# Substitutions in a nanobody designed against RaiA

The target was the archaeal ribosome-associated translation inhibitor RaiA.

Target sequence: MTIELGGSITLVGFKERDPAELVVVKKLVGAYARKITDASSGFEGLTVSMKPVHKQGDSEKFEVHAKVLLAGKPQVSEVTDRNLFVALDSALKKLTASLA

Starting nanobody, numbered sequentially: EVQLVESGGGLVQPGGSLTLSCAASGFTISNYNMAWYRQAPGKKRELVAGIFSVGVAAYMDSVKGRFTISRDNAKNSVYLQMNSLRAEDTAVYYCATRVTGYGPGLTGIYDMDLWGQGTLVTVSS

Predicted starting complex, target first:
Amino acid sequence: MTIELGGSITLVGFKERDPAELVVVKKLVGAYARKITDASSGFEGLTVSMKPVHKQGDSEKFEVHAKVLLAGKPQVSEVTDRNLFVALDSALKKLTASLA
Amino acid sequence: EVQLVESGGGLVQPGGSLTLSCAASGFTISNYNMAWYRQAPGKKRELVAGIFSVGVAAYMDSVKGRFTISRDNAKNSVYLQMNSLRAEDTAVYYCATRVTGYGPGLTGIYDMDLWGQGTLVTVSS
Repeated sequence: MTIELGGSITLVGFKERDPAELVVVKKLVGAYARKITDASSGFEGLTVSMKPVHKQGDSEKFEVHAKVLLAGKPQVSEVTDRNLFVALDSALKKLTASLA
Repeated sequence: EVQLVESGGGLVQPGGSLTLSCAASGFTISNYNMAWYRQAPGKKRELVAGIFSVGVAAYMDSVKGRFTISRDNAKNSVYLQMNSLRAEDTAVYYCATRVTGYGPGLTGIYDMDLWGQGTLVTVSS
């Protein structure tokens, strides 16, 4: 399920996260979206998707995909980590670095 | 040579305040996530607060509302303002970051590989 943050920013798969966790997620995504918008032209949207993944017997990990659409062209990143915020920050930082 | 140097520790009474500073050298912190950890005698080192390169802060529950982490990229420094100190806050406090791997900030505020020497905070009557 999705959460719309305004400014063409969408979170996918975060709706059932703890509210305190979600506050930090929203702040982090918002900060990166502002950075992208300030550093580029043609910003059309940012989508951040998360899904839990695990192998048999393993602890849960979080797979995070970040996608930005700039002047009709997508850029994407993916990071998987046991810590949601590591996966999220890393995916967003990786995406931002690829735009330089 | 990259390093982190903490300062500002000392003896303080319960309810008091201290400001810890962490100066980085040999690299520029602007793209790095930074964190404060602490280690009390006989205990494991634990995360206290982290601050992402984009300025978002996160805190452990036991310090929320009492401690504030901040960064000043122009001064290449990170700070921890500690208020309403309690005896259980007594520990050596360490500044940390991750400088190896996928590049700056790819490990969030965990899995640190660069540590300062620590600064002792003692909260006692």

All structures and substitution effects were predicted computationally rather than measured.

## 1. A58L

A58L was assessed as a probable gain in predicted affinity over the starting design. In the binder's CDR2, A58 had made no persistent target contact, whereas L58 packed against target F85. The longer side chain presumably reached nonpolar surface that alanine could not. This candidate became the reference, the design on which further substitutions were made and judged.

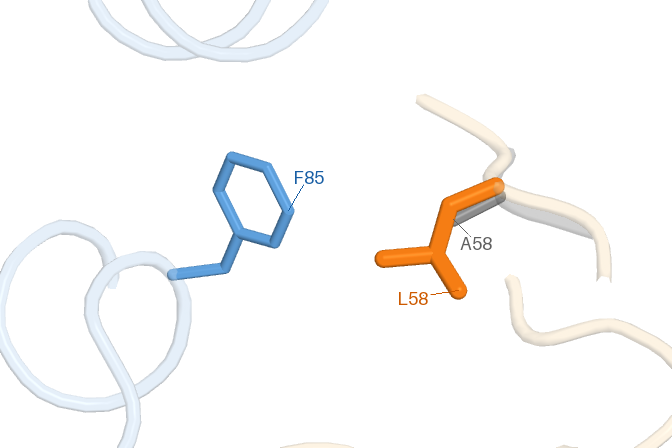
A58L beside target F85, with the old side chain in gray, the new one in orange and the target residue in blue. Here and below, any dashes link polar atoms that lie close in one sampled model; the text follows the consensus of the predictions, so the two can differ.

## 2. F52H/G105R/G108I

The model suggested that F52H/G105R/G108I left affinity far lower than that of the reference. Binder F52 had rested against target L28 and D89, G105 had formed a backbone hydrogen bond to target S90, and G108 had grazed target V86. The candidate could not be placed reliably and was dropped. A more polar ring beside L28 or the loss of two flexible glycines could each have contributed.

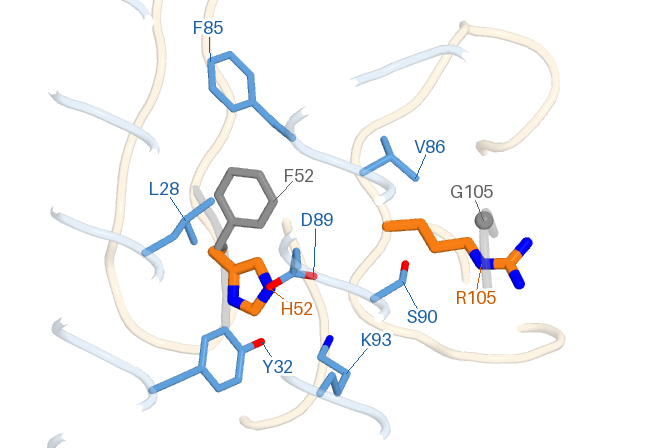
G105R and F52H laid onto the reference pose, near target L28, V86, D89 and S90.

## 3. P104V/G105L/D111Q

P104V/G105L/D111Q made no appreciable difference to predicted binding. Binder P104 had packed against target V79, while V104 only brushed V86 and S90. Binder residue 105 lost its hydrogen bond to target S90, and residue 111 exchanged a salt bridge with target R82 for a glancing contact with D81. The pose shifted, and binder T107 replaced Y110 against target N83, perhaps offsetting some of these losses. The reference was retained.

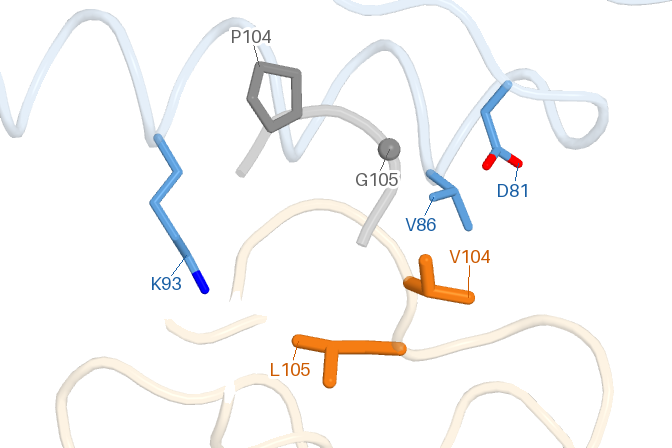
P104V and G105L near target D81, V86 and K93, with the old binder laid onto the new pose.

## 4. V54W/L58I/D111Q

A large loss of affinity was the predicted result of V54W/L58I/D111Q. Binder V54 had sat against target A31 and Y32, L58 against target F85, and D111 had paired with target R82. No dependable complex emerged, and the candidate was set aside. Tryptophan may have been too bulky for the valine's site, although its effect was not isolated.

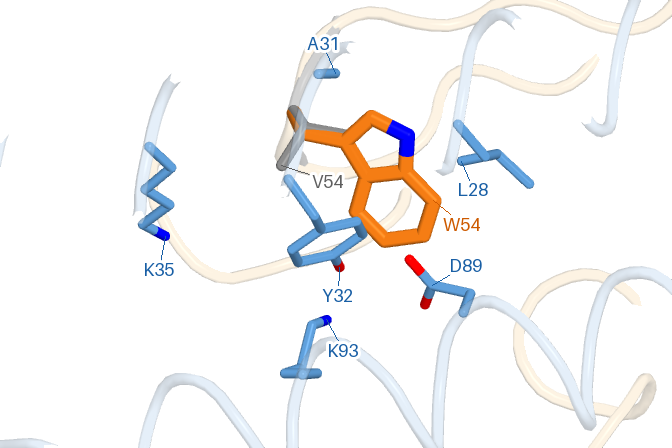
V54W laid onto the reference pose, near target L28, A31, Y32 and K35.

## 5. V54K/V56Y

Modelling put the affinity of V54K/V56Y far below that of the reference. The two binder valines had covered a helical stretch of the target, V54 at A31 and Y32, and V56 at K27 and L28. With a long, charged side chain and a large ring in their place, the binding mode became uncertain. Either could have disrupted close packing, and neither was kept.

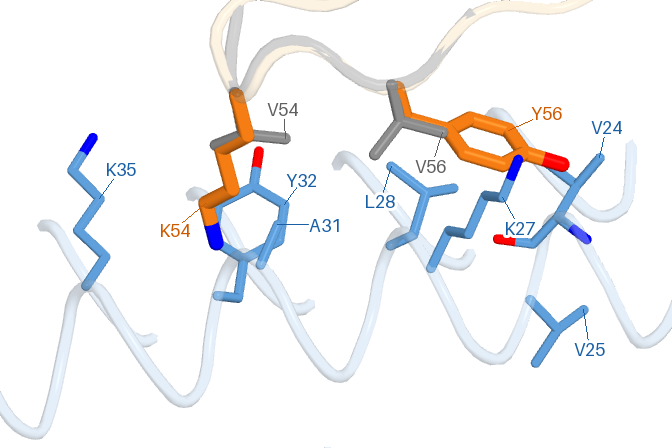
V54K and V56Y laid onto the reference pose, near target K27, L28, A31 and Y32.

## 6. V54Y

V54Y alone made predicted binding much weaker. Where binder V54 had fitted against target A31 and Y32, tyrosine gave no well-defined pose. Together with the tryptophan and lysine candidates, this suggested that the site had room for only a compact side chain. Valine was retained.

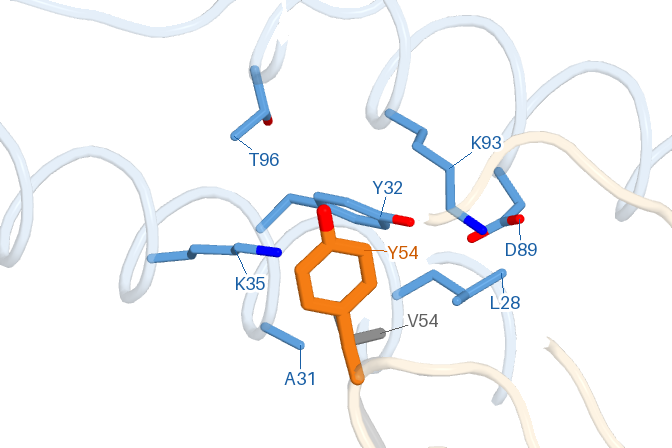
V54Y laid onto the reference pose, near target A31, Y32, K35 and K93.

## 7. A57G

For A57G, the prediction was a probable gain in affinity. Neither alanine nor glycine at this binder position held a steady target contact, so the contacts did not explain the result. Glycine may have eased the CDR2 backbone between V56 and L58. The candidate became the reference.

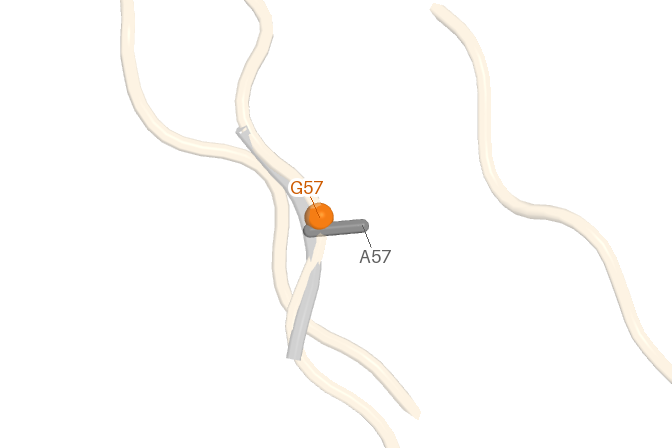
A57G in the binder, with no target residue close enough to be drawn.

## 8. S53D/Y110R

The model indicated that S53D/Y110R left affinity much lower than before. Binder S53 had lightly touched target Y32 and K93; D53 formed a salt bridge with K93 but lay near the like-charged target D89. Binder Y110 had packed against target N83 and V86, whereas R110 brought positive charge close to target R82. Repulsion and lost aromatic packing plausibly outweighed both the salt bridge and new packing of binder T107 against V86. The reference was unchanged.

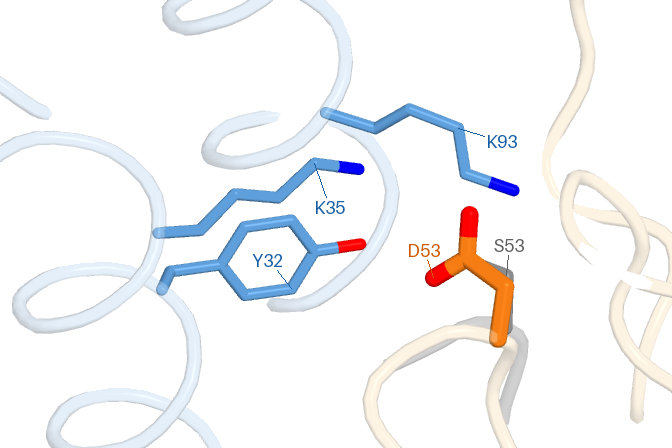
S53D with target Y32, K35 and K93.

## 9. N31D/T107S/M112P

N31D/T107S/M112P made predicted binding stronger. Binder D31 preserved the backbone hydrogen bond of N31 to target K93, and S107 settled against target V86, which T107 had only skimmed. Binder residue 112 had no persistent target contact before or after. Favorable charge near K93, a closer approach to V86 or a stiffer CDR3 might have helped, but these effects could not be separated. All three substitutions entered the reference.

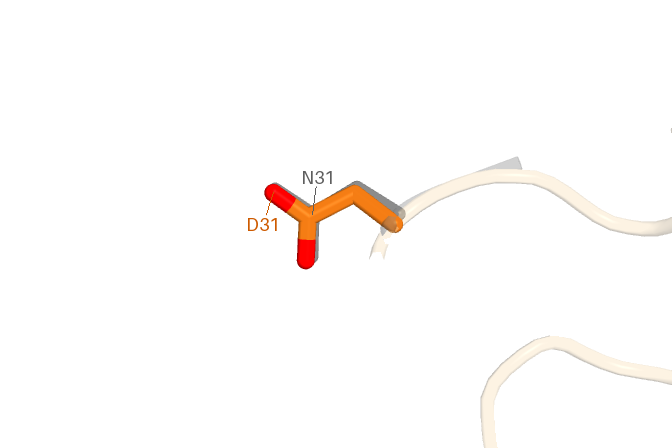
N31D in the binder, shown without target residues.

## 10. Y102D/G105Y

Y102D/G105Y was assessed as a likely gain in computed affinity. Binder D102 gave up the faint contact of Y102 with target K93. Binder G105, which by now only grazed target V79, D81, V86 and S90, became a tyrosine that formed a backbone hydrogen bond to S90 and packed against target K93, K94 and A97. An aromatic ring suits alanine and the aliphatic stems of lysines, which may explain the gain, though Y102D could also have contributed. Both were carried forward.

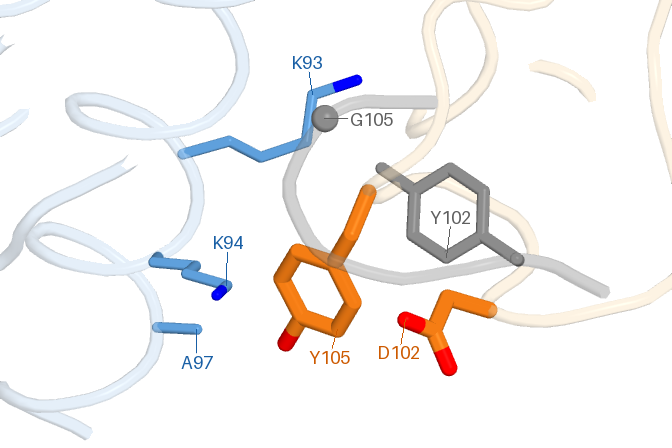
G105Y and Y102D with target K93, K94 and A97, the old binder laid onto the new pose.

## 11. F52H/L58I/Y110T

According to the model, F52H/L58I/Y110T left affinity far lower. Binder F52 had packed against target L28 and D89, and Y110 against target N83 and V86, while L58 now made only marginal contact with target F85. The candidate yielded no trustworthy pose and was discarded. Replacing two large aromatic residues with smaller, polar ones probably removed too much packing.

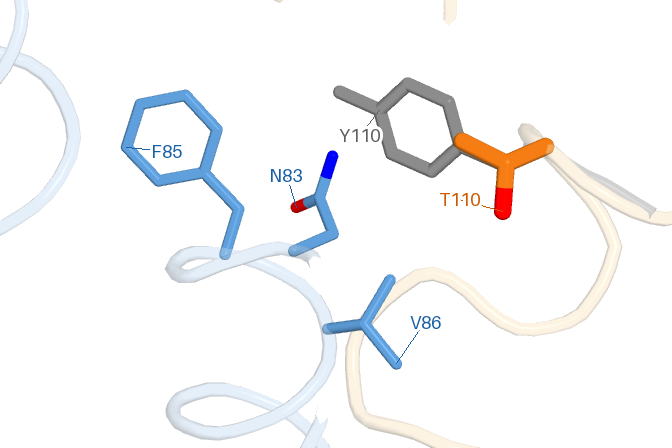
Y110T laid onto the reference pose, near target N83, F85 and V86.

## 12. N33D

N33D made modelled binding much weaker. In CDR1, binder N33 had hydrogen-bonded to both target D89 and K93. D33 formed a salt bridge with K93 but placed its negative charge beside D89. The neutral amide, able to donate and accept hydrogen bonds, apparently suited this oppositely charged pair better than a carboxylate did. Asparagine was retained.

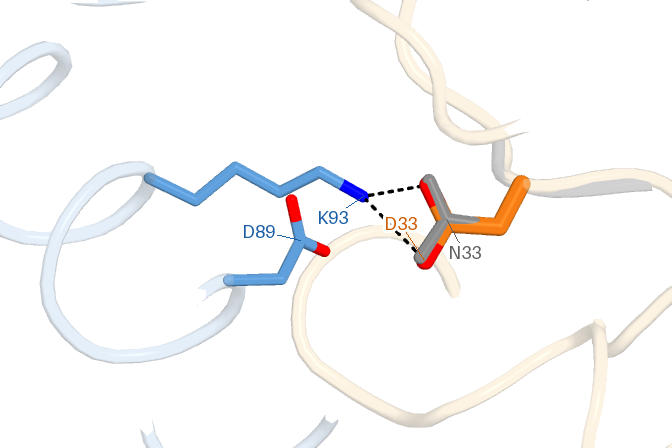
N33D with target D89 and K93.

## 13. D31Q/F52K/S53T

For D31Q/F52K/S53T, the prediction was a large loss of affinity. Binder D31 had formed a backbone hydrogen bond to target K93, F52 had lain against target L28 and D89, and S53 had brushed target Y32 and K93. The new contacts could not be assigned with confidence. Loss of the phenyl ring was a plausible but unisolated cause, and the candidate was not adopted.

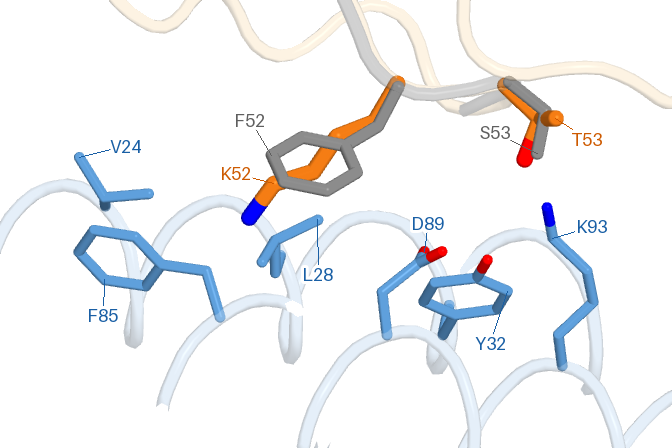
F52K and S53T laid onto the reference pose, near target L28, Y32, D89 and K93.

## 14. N33K/F52Y

The model suggested that N33K/F52Y left affinity far below that of the reference. Binder N33 had bridged target D89 and K93, with binder F52 packed against target L28 and D89. No reliable arrangement was found for the candidate. Lysine could have been repelled by K93, and the added hydroxyl could have crowded the site. Neither substitution was kept.

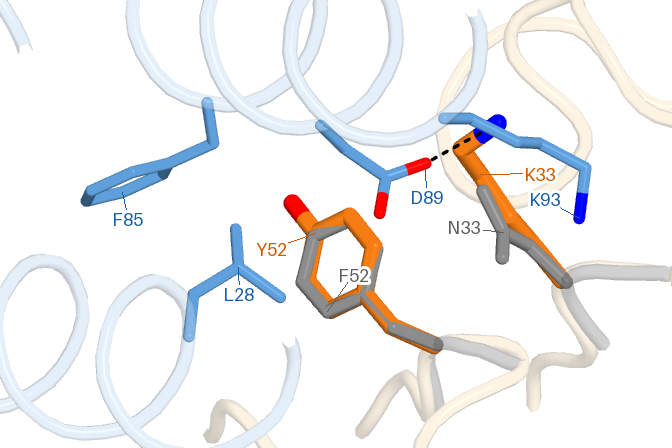
F52Y and N33K with target L28, F85, D89 and K93.

## 15. L58K

L58K made predicted binding essentially no different. Binder L58 had only just reached target F85, whereas K58 packed against both V24 and F85 of the target. Its aliphatic stem probably stood in for leucine, with no net benefit from the added contact. The reference kept L58.

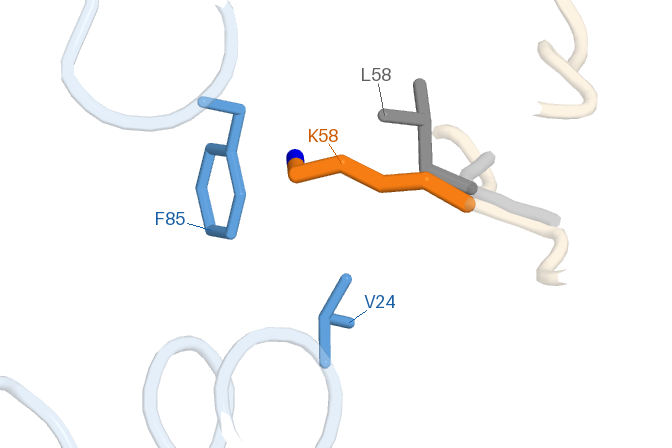
L58K with target V24 and F85.

## 16. L58I

L58I was assessed as probably making no real difference to predicted affinity. Binder I58 packed against target V24 in place of the light contact between L58 and target F85. This surface appeared to accept several side chains larger than alanine, and the reference was retained.

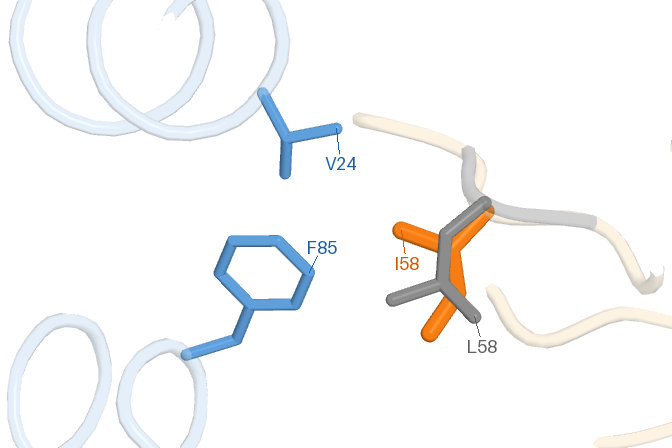
L58I with target V24 and F85.

## Final design and interface preferences

The best design was candidate 10, which carried N31D/A57G/A58L/Y102D/G105Y/T107S/M112P. It had a confidently modelled interface and was predicted to bind far more strongly than the start.

Final sequence: EVQLVESGGGLVQPGGSLTLSCAASGFTISDYNMAWYRQAPGKKRELVAGIFSVGVGLYMDSVKGRFTISRDNAKNSVYLQMNSLRAEDTAVYYCATRVTGDGPYLSGIYDPDLWGQGTLVTVSS

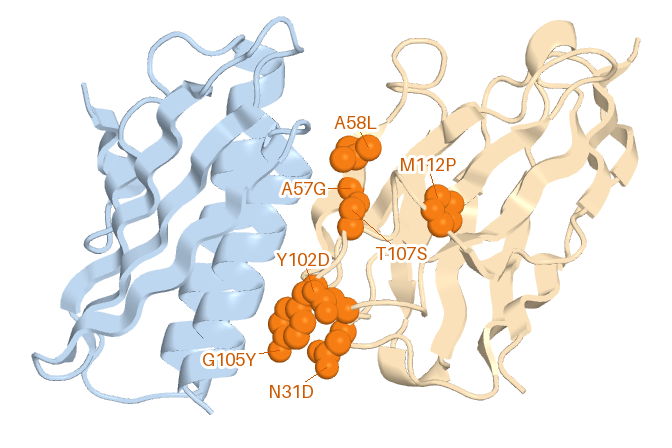
The final complex, with the target in pale blue, the binder in pale orange and side chains that differ from the start as orange spheres.

The predictions favored nonpolar CDR2 side chains against the target helix spanning K27 to Y32: phenylalanine at binder position 52 and compact valines at 54 and 56. Glycine was preferred to alanine at 57, and leucine to alanine at 58, where isoleucine and lysine served about as well as leucine. In CDR1, they favored a neutral asparagine at 33 between target D89 and K93, accompanied by a backbone hydrogen bond from binder residue 31 to K93.

In the favored CDR3, P104 formed a backbone hydrogen bond to target K93, and aromatic Y105 covered target K93, K94 and A97. Small S107 met target V86, and aromatic Y110 lay against target N83 and V86. Support for these CDR3 residues, and for binder D31, F52 and V56, came only from contacts and combined substitutions.

The predictions argued against bulk at binder position 54 and, less directly, against replacing F52 or Y110. They also disfavored acidic side chains beside target D89, even when these formed a salt bridge with K93, and possibly basic ones beside target R82.